# Designing a minibinder against an HPt domain

A binder at this site faces mixed chemistry: leucine, methionine, isoleucine and phenylalanine lie alongside charged and polar residues. It has to cover nonpolar surface while accommodating groups that would otherwise be surrounded by water. The target is a histidine-containing phosphotransfer (HPt) domain-containing protein from Desulfonatronum thiosulfatophilum, and the binder has 66 residues. All structures and binding effects here are computed predictions, not experimental results.

Target sequence: MAPNLLENTQTDQAVSAVFDREGLLRRLMGDEEMVFSIMDMFLKTAAERISELNTRFEKNDMPAIWNEAHAIKGSALNAGFSAIAEVGVRLEQAAKEQDVAHISNLLIELERQYNLAQRFHRQQ

Starting binder: MDVYEEIRELMRELKRELIKLMAEPPGEENRHEIREIRNELAILMALSSDPSSEEIIEIRALIDEV

The predicted pose of the binder on its target:
């Protein structure tokens, strides 16, 4: 209905949605090295889970898709990757509904968010 | 080495340090370090995909106040 308003709001918050660095750093009590290590380990686990998600999607294995989405959601929330976590939430629901077209679109969005997160990590 | 083994090795290292700190007399610096390690272990546990029930039970008990 009002695309310009939504566009402006999303632009203002896009950076904070990819990775909540300050939140993770505060939880880790200022340990910069541990922040970097957790980001690195999370992104490596996410890459493996994304690969497994694509394999299970090819096999139409909805329970396995749900399990991988659940794991991505939990790890992303704890590591501060809110945008990836949100896609994980949506993937859980789409797998429960067996909505193949929606899962396909969400896997594309998950790859996009992963690539943004990886680029952010590399720039540090 | 696969990333899950990296996570498990770091969790074991942190567990050892936490146990050592908890065995020391209480103090402000050691409480700060204990809290920091408990926070780290909680996050690493969420990243782990290999729940050894013995390891997970022990680590969860160590971080139960966080």
């Amino acid at each position: 209905m009002a695309p310009n308003l939504l566009e402006n709001t999303q632009t203002d918050q896009a950076v904070s949605a990819v990775f909540d660095r300050e939140g993770l750093l505060r939880r880790l009590m200022g340990d910069e090295e541990m922040v970097f290590s957790i980001m690195d380990m999370f992104l490596k686990t996410a890459a493996e889970r994304i690969s497994e998600l694509n394999t299970r999607f090819e096999k139409n294995d909805m329970p396995a898709i749900w399990n991988e989405a659940h794991a991505i959601k939990g790890s992303a929330l704890n590591a501060g990757f809110s945008a990836i976590a949100e896609v994980g939430v949506r993937l859980e629901q789409a797998a429960k509904e067996q909505d193949v077209a929606h899962i396909s679109n969400l896997l594309i969005e998950l790859e996009r968010q992963y690539n943004l997160a990886q680029r952010f990590h590399r720039q540090q | 080495m696969d990333v899950y083994e990296e996570i498990r090795e770091l969790m074991r290292e942190l567990k050892r340090e936490l146990i050592k700190l908890m065995a020391e007399p209480p103090g402000e610096e050691n409480r700060h370090e204990i809290r920091e390690i408990r926070n780290e272990l909680a996050i690493l546990m969420a990243l782990s995909s290999d729940p050894s029930s013995e390891e997970i039970i022990e680590i969860r008990a160590l971080i139960d106040e966080v």

The binder's first helix lies against target M34, M41, K44 and T45. Its second runs from the target loop holding M29 and D31 to S75 and N78. Each mutant is compared with the reference, the best design so far, which is initially the starting binder.

## V to I at position 3

Changing V to I at position 3, in the first helix, is predicted to improve binding. Both side chains touch target M41, K44 and T45, so the extra carbon may simply fill the space better. The gain comes even though binder E6 loses its salt bridge to target K44. This mutant becomes the reference.

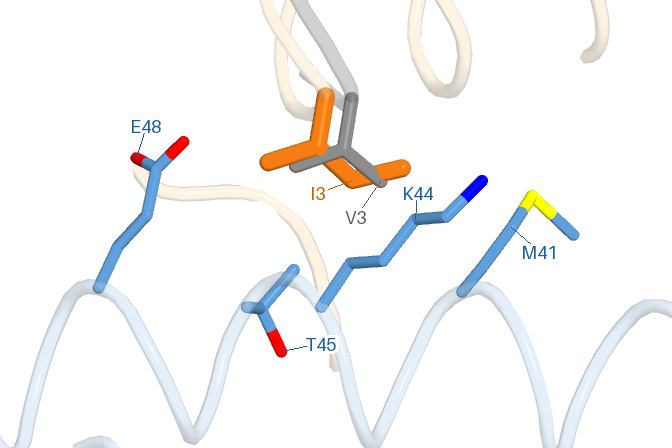
V to I at position 3 near target M41, K44, T45 and E48, with the old side chain gray, the new one orange and target residues blue. These views use one predicted model apiece and draw its polar contacts as dashes; the discussion ignores those that don't recur across predictions.

## E to K at position 36

The calculation favors E to K at position 36, in the second helix. The glutamate sits near the like charge of target D31, whereas lysine forms a salt bridge with D31 and also rests against M29. Turning repulsion into attraction is the likely benefit. K36 joins I3 in the reference.

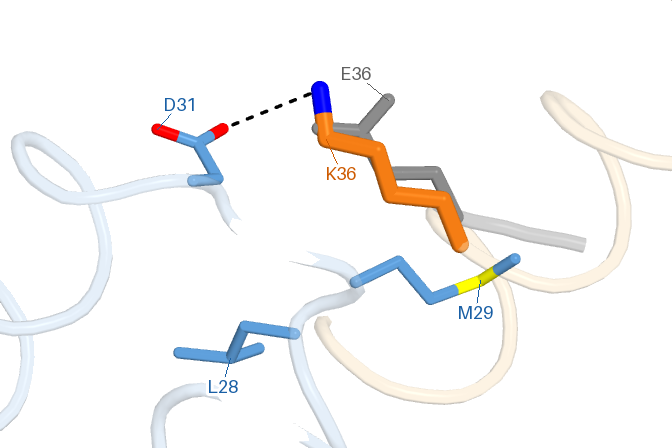
E to K at position 36, with target L28, M29 and D31.

## I to M at position 3

I to M at position 3 is strongly disfavored by the calculation. Methionine keeps the contacts with target M41, K44 and T45, though binder L44 loses touch with M41. A flexible, unbranched chain may fit less snugly than isoleucine, so I3 stays.

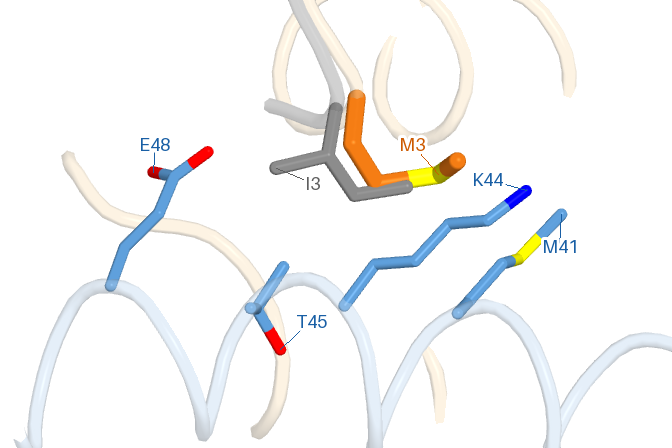
I to M at position 3, with target M41, K44, T45 and E48.

## R to Q at position 35

Predicted binding is essentially unchanged by R to Q at position 35. Either side chain lies against target M29, suggesting that the charge matters little here. Elsewhere, binder Y4 gains a hydrogen bond to target R49, while binder K36 fits less closely against target D31 and binder L47 loses target M41. The reference keeps R35.

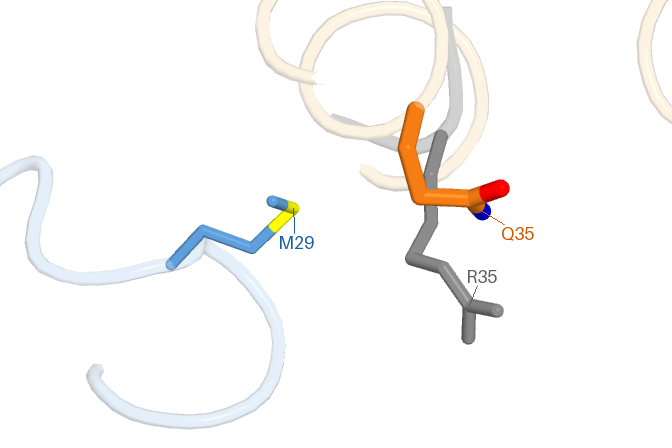
R to Q at position 35, beside target M29.

## L to D at position 10

Changing L to D at position 10 is predicted to impair binding severely. Leucine in the first helix covers target M34 and M41, but aspartate only grazes M41. Lost nonpolar contact and a charge beside methionines probably outweigh a new contact between binder L44 and target I38. L10 is retained.

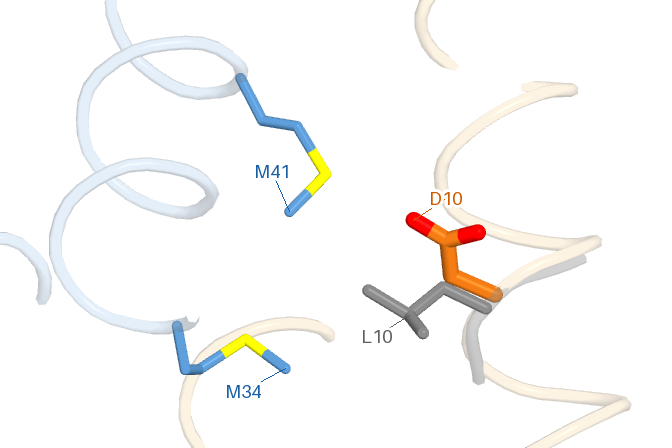
L to D at position 10, with target M34 and M41.

## K to I at position 36

The calculation strongly disfavors K to I at position 36. Isoleucine still meets target M29 but gives up the contact and salt bridge with D31, and binder L44 loses target M41. Removing the original negative charge therefore seems to be only part of lysine's advantage. K36 stays.

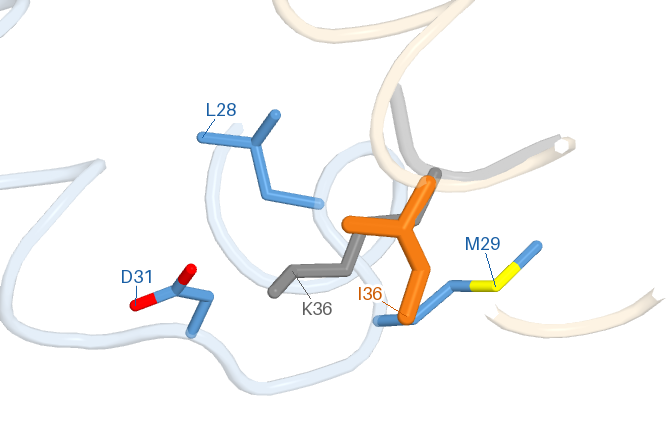
K to I at position 36, with target L28, M29 and D31.

## I to D at position 43

I to D at position 43 is predicted to impair binding greatly. In the reference, this second-helix isoleucine nestles against target L28, I38 and N78. The mutant cannot be placed reliably, so its contacts are unknown, but burying a carboxylate in such nonpolar surroundings would be costly. The change is dropped.

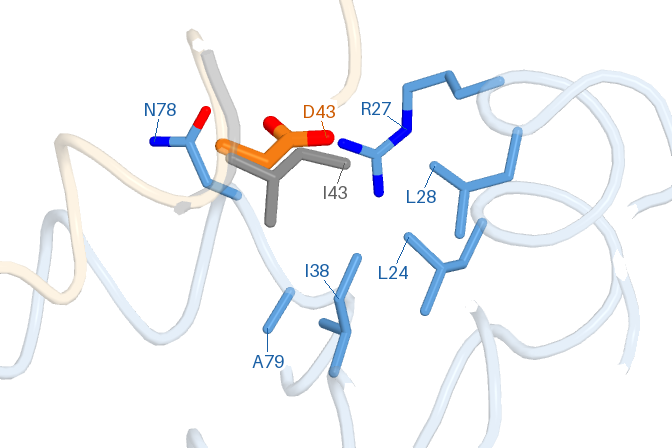
I to D at position 43, overlaid on the reference pose, with target L24, R27, L28, I38, N78 and A79.

## A to K at position 46

A to K at position 46 is also heavily disfavored by the calculation. Alanine's methyl group touches target N78, while the lysine mutant yields no trustworthy arrangement of the complex. There may be too little room for a long, charged side chain. A46 remains.

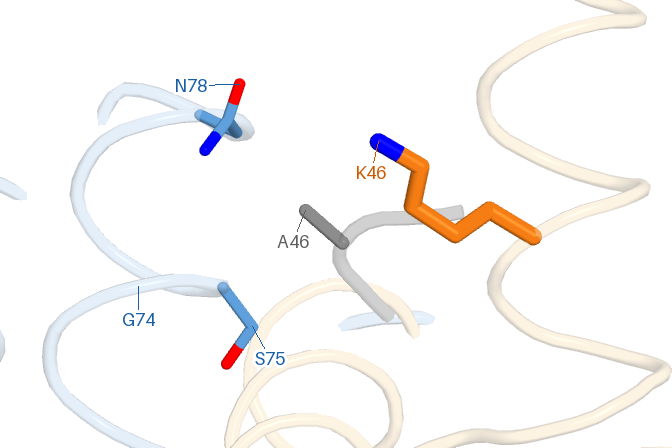
A to K at position 46, overlaid on the reference pose, with target G74, S75 and N78.

## I to L at position 3

With I to L at position 3, the calculation predicts much weaker binding. Leucine keeps target K44 and T45 but loses M41. Isoleucine and valine branch at the beta carbon, next to the backbone, while leucine and methionine do not, so that shape may be what suits this spot. The reference keeps I3.

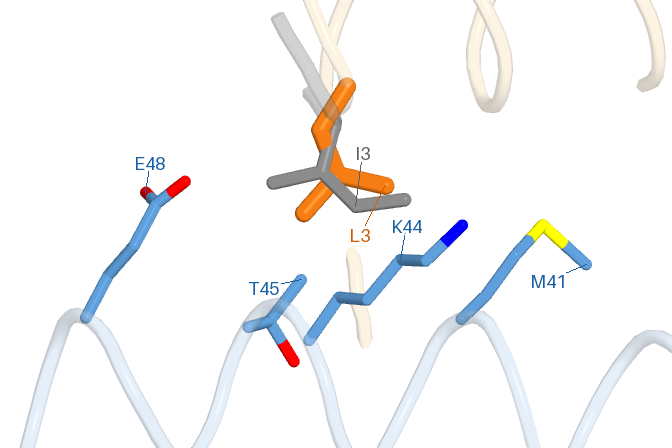
I to L at position 3, with target M41, K44, T45 and E48.

## I to V at position 7

The calculation is indifferent to I to V at position 7, in the first helix. Valine preserves isoleucine's contact with target M41, although binder L44 loses its own. A slightly smaller nonpolar group appears sufficient, but with no gain, I7 stays.

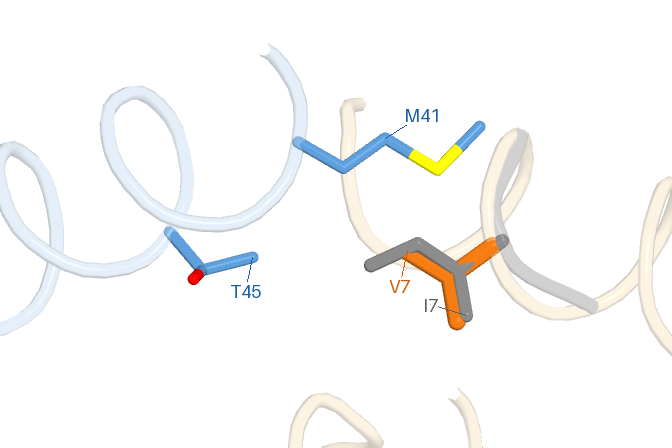
I to V at position 7, with target M41 and T45.

## N to Y at position 39

N to Y at position 39 is predicted to impair binding. Asparagine hydrogen-bonds to the backbone of target R27, whereas tyrosine only leans against that residue. Binder K36 gains contact with target L28 as binder I43 loses it. The ring probably fails to repay the lost hydrogen bond, and N39 is kept.

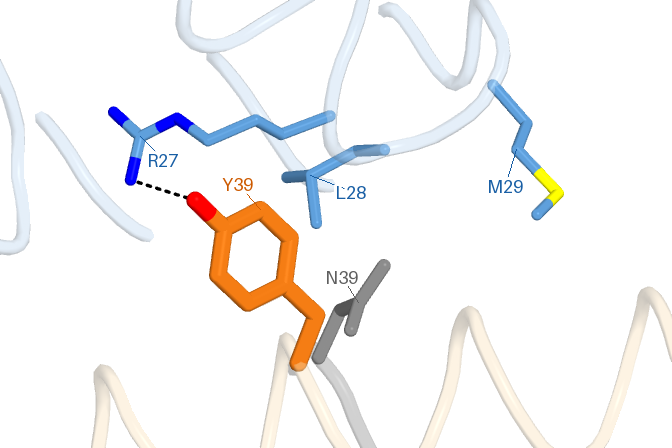
N to Y at position 39, with target R27, L28 and M29.

## I to T at position 7

The calculation disfavors I to T at position 7. Threonine scarcely reaches target M41, and binder L44 again loses that residue. The similarly sized valine is tolerated despite the same loss at L44, which points to threonine's polar hydroxyl as the likely problem. I7 remains.

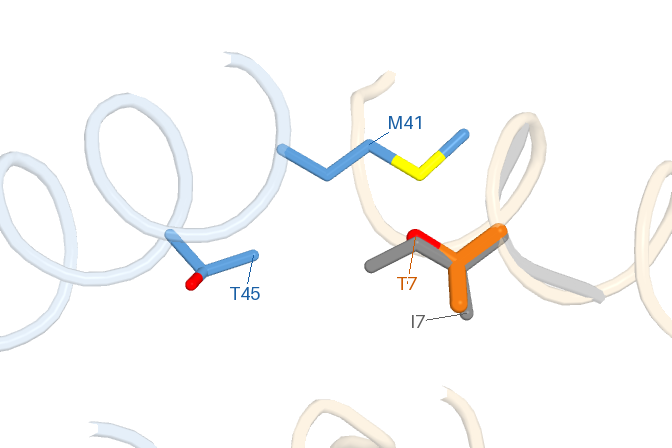
I to T at position 7, with target M41 and T45.

## L to K at position 47

Changing L to K at position 47 is predicted to impair binding sharply. This second-helix leucine sits against target M41, F42 and S75, and the mutant has no dependable binding geometry. A charged amine would presumably shed water here with no acidic partner to compensate. The reference retains L47.

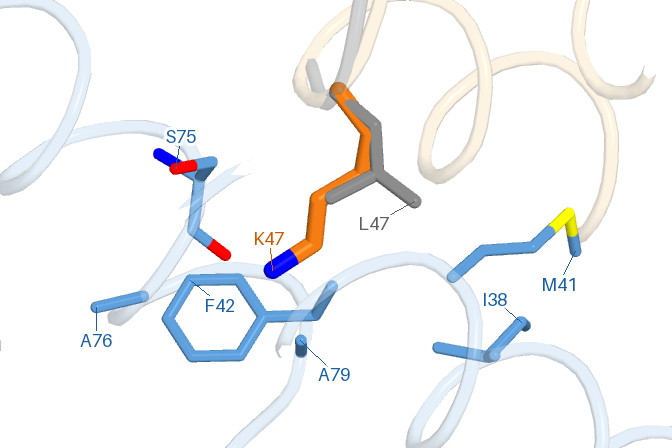
L to K at position 47, overlaid on the reference pose, with target I38, M41, F42, S75, A76 and A79.

## E to D at position 40

E to D at position 40 is strongly disfavored by the calculation, which leaves the mutant's placement uncertain. Glutamate in the second helix touches target L28 and M34, despite the nearby negative charge of D31. Aspartate keeps the unfavorable charge and may be too short to keep those contacts. It is not carried forward.

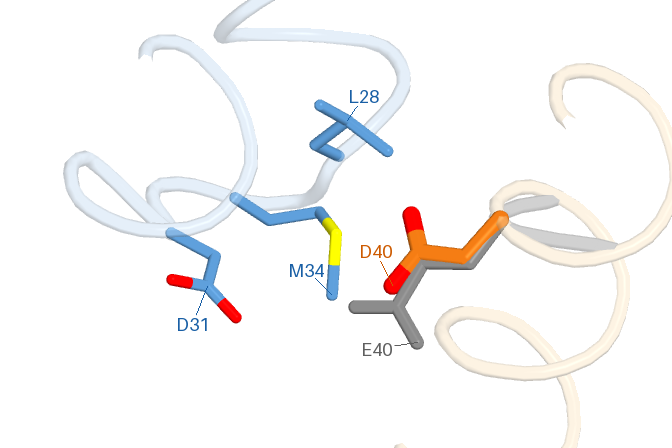
E to D at position 40, overlaid on the reference pose, with target L28, D31 and M34.

## E to K at position 40

E to K at position 40 is predicted to improve binding. Lysine gives up target L28 but keeps M34 and forms a salt bridge with D31. Binder K36 loses its own contact and bridge with D31, so the bridge changes hands. The gain plausibly comes from removing the remaining repulsion while keeping a long side chain. This mutant becomes the reference.

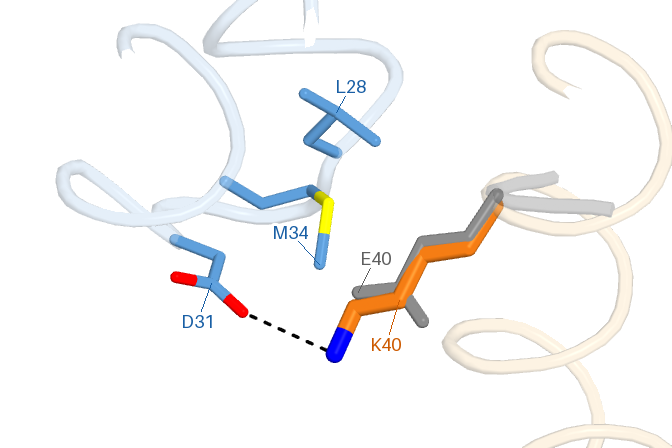
E to K at position 40, with target L28, D31 and M34.

## N to V at position 30

N to V at position 30 makes no appreciable difference to predicted binding. Neither side chain at this second-helix position touches the target consistently, which fits the neutral result. N30 stays.

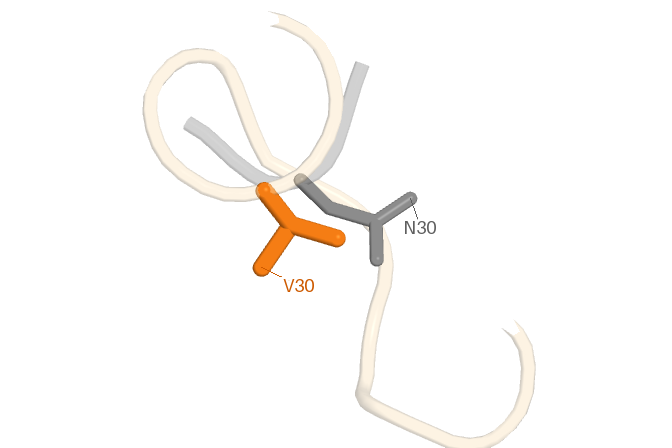
N to V at position 30, with no target residue close enough to be drawn.

## What the predictions favor at this site

The best design carries three changes: V to I at position 3, E to K at position 36 and E to K at position 40. It is predicted to bind far better than the starting binder, and its interface is modelled with confidence.

Final binder: MDIYEEIRELMRELKRELIKLMAEPPGEENRHEIRKIRNKLAILMALSSDPSSEEIIEIRALIDEV

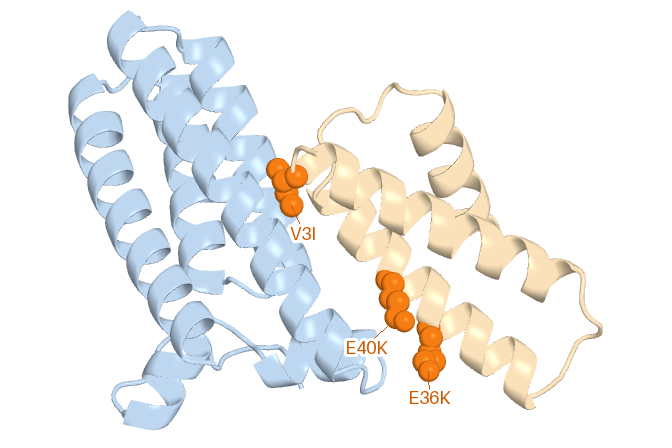
The final complex, with the target pale blue, the binder pale orange and the side chains that differ from the start as orange spheres.

The predictions favor a nonpolar core, with binder I7, L10, I43, L44 and L47 covering target L28, M34, I38, M41 and F42. Position 7 accepts isoleucine or valine, and position 3 prefers isoleucine to valine, leucine or methionine. Around this core, they favor a small residue at position 46 against target N78, and asparagine at position 39 to hydrogen-bond with the target R27 backbone. Near target D31 they favor lysine at binder positions 36 and 40, although only K40 forms the salt bridge in the final model. Positions 30 and 35 tolerate the one change tried at each.

The things to avoid, according to the calculation, are charge at binder positions 10, 43 and 47, a polar group at 7, a long charged side chain at 46, tyrosine at 39, and acidic residues facing target D31.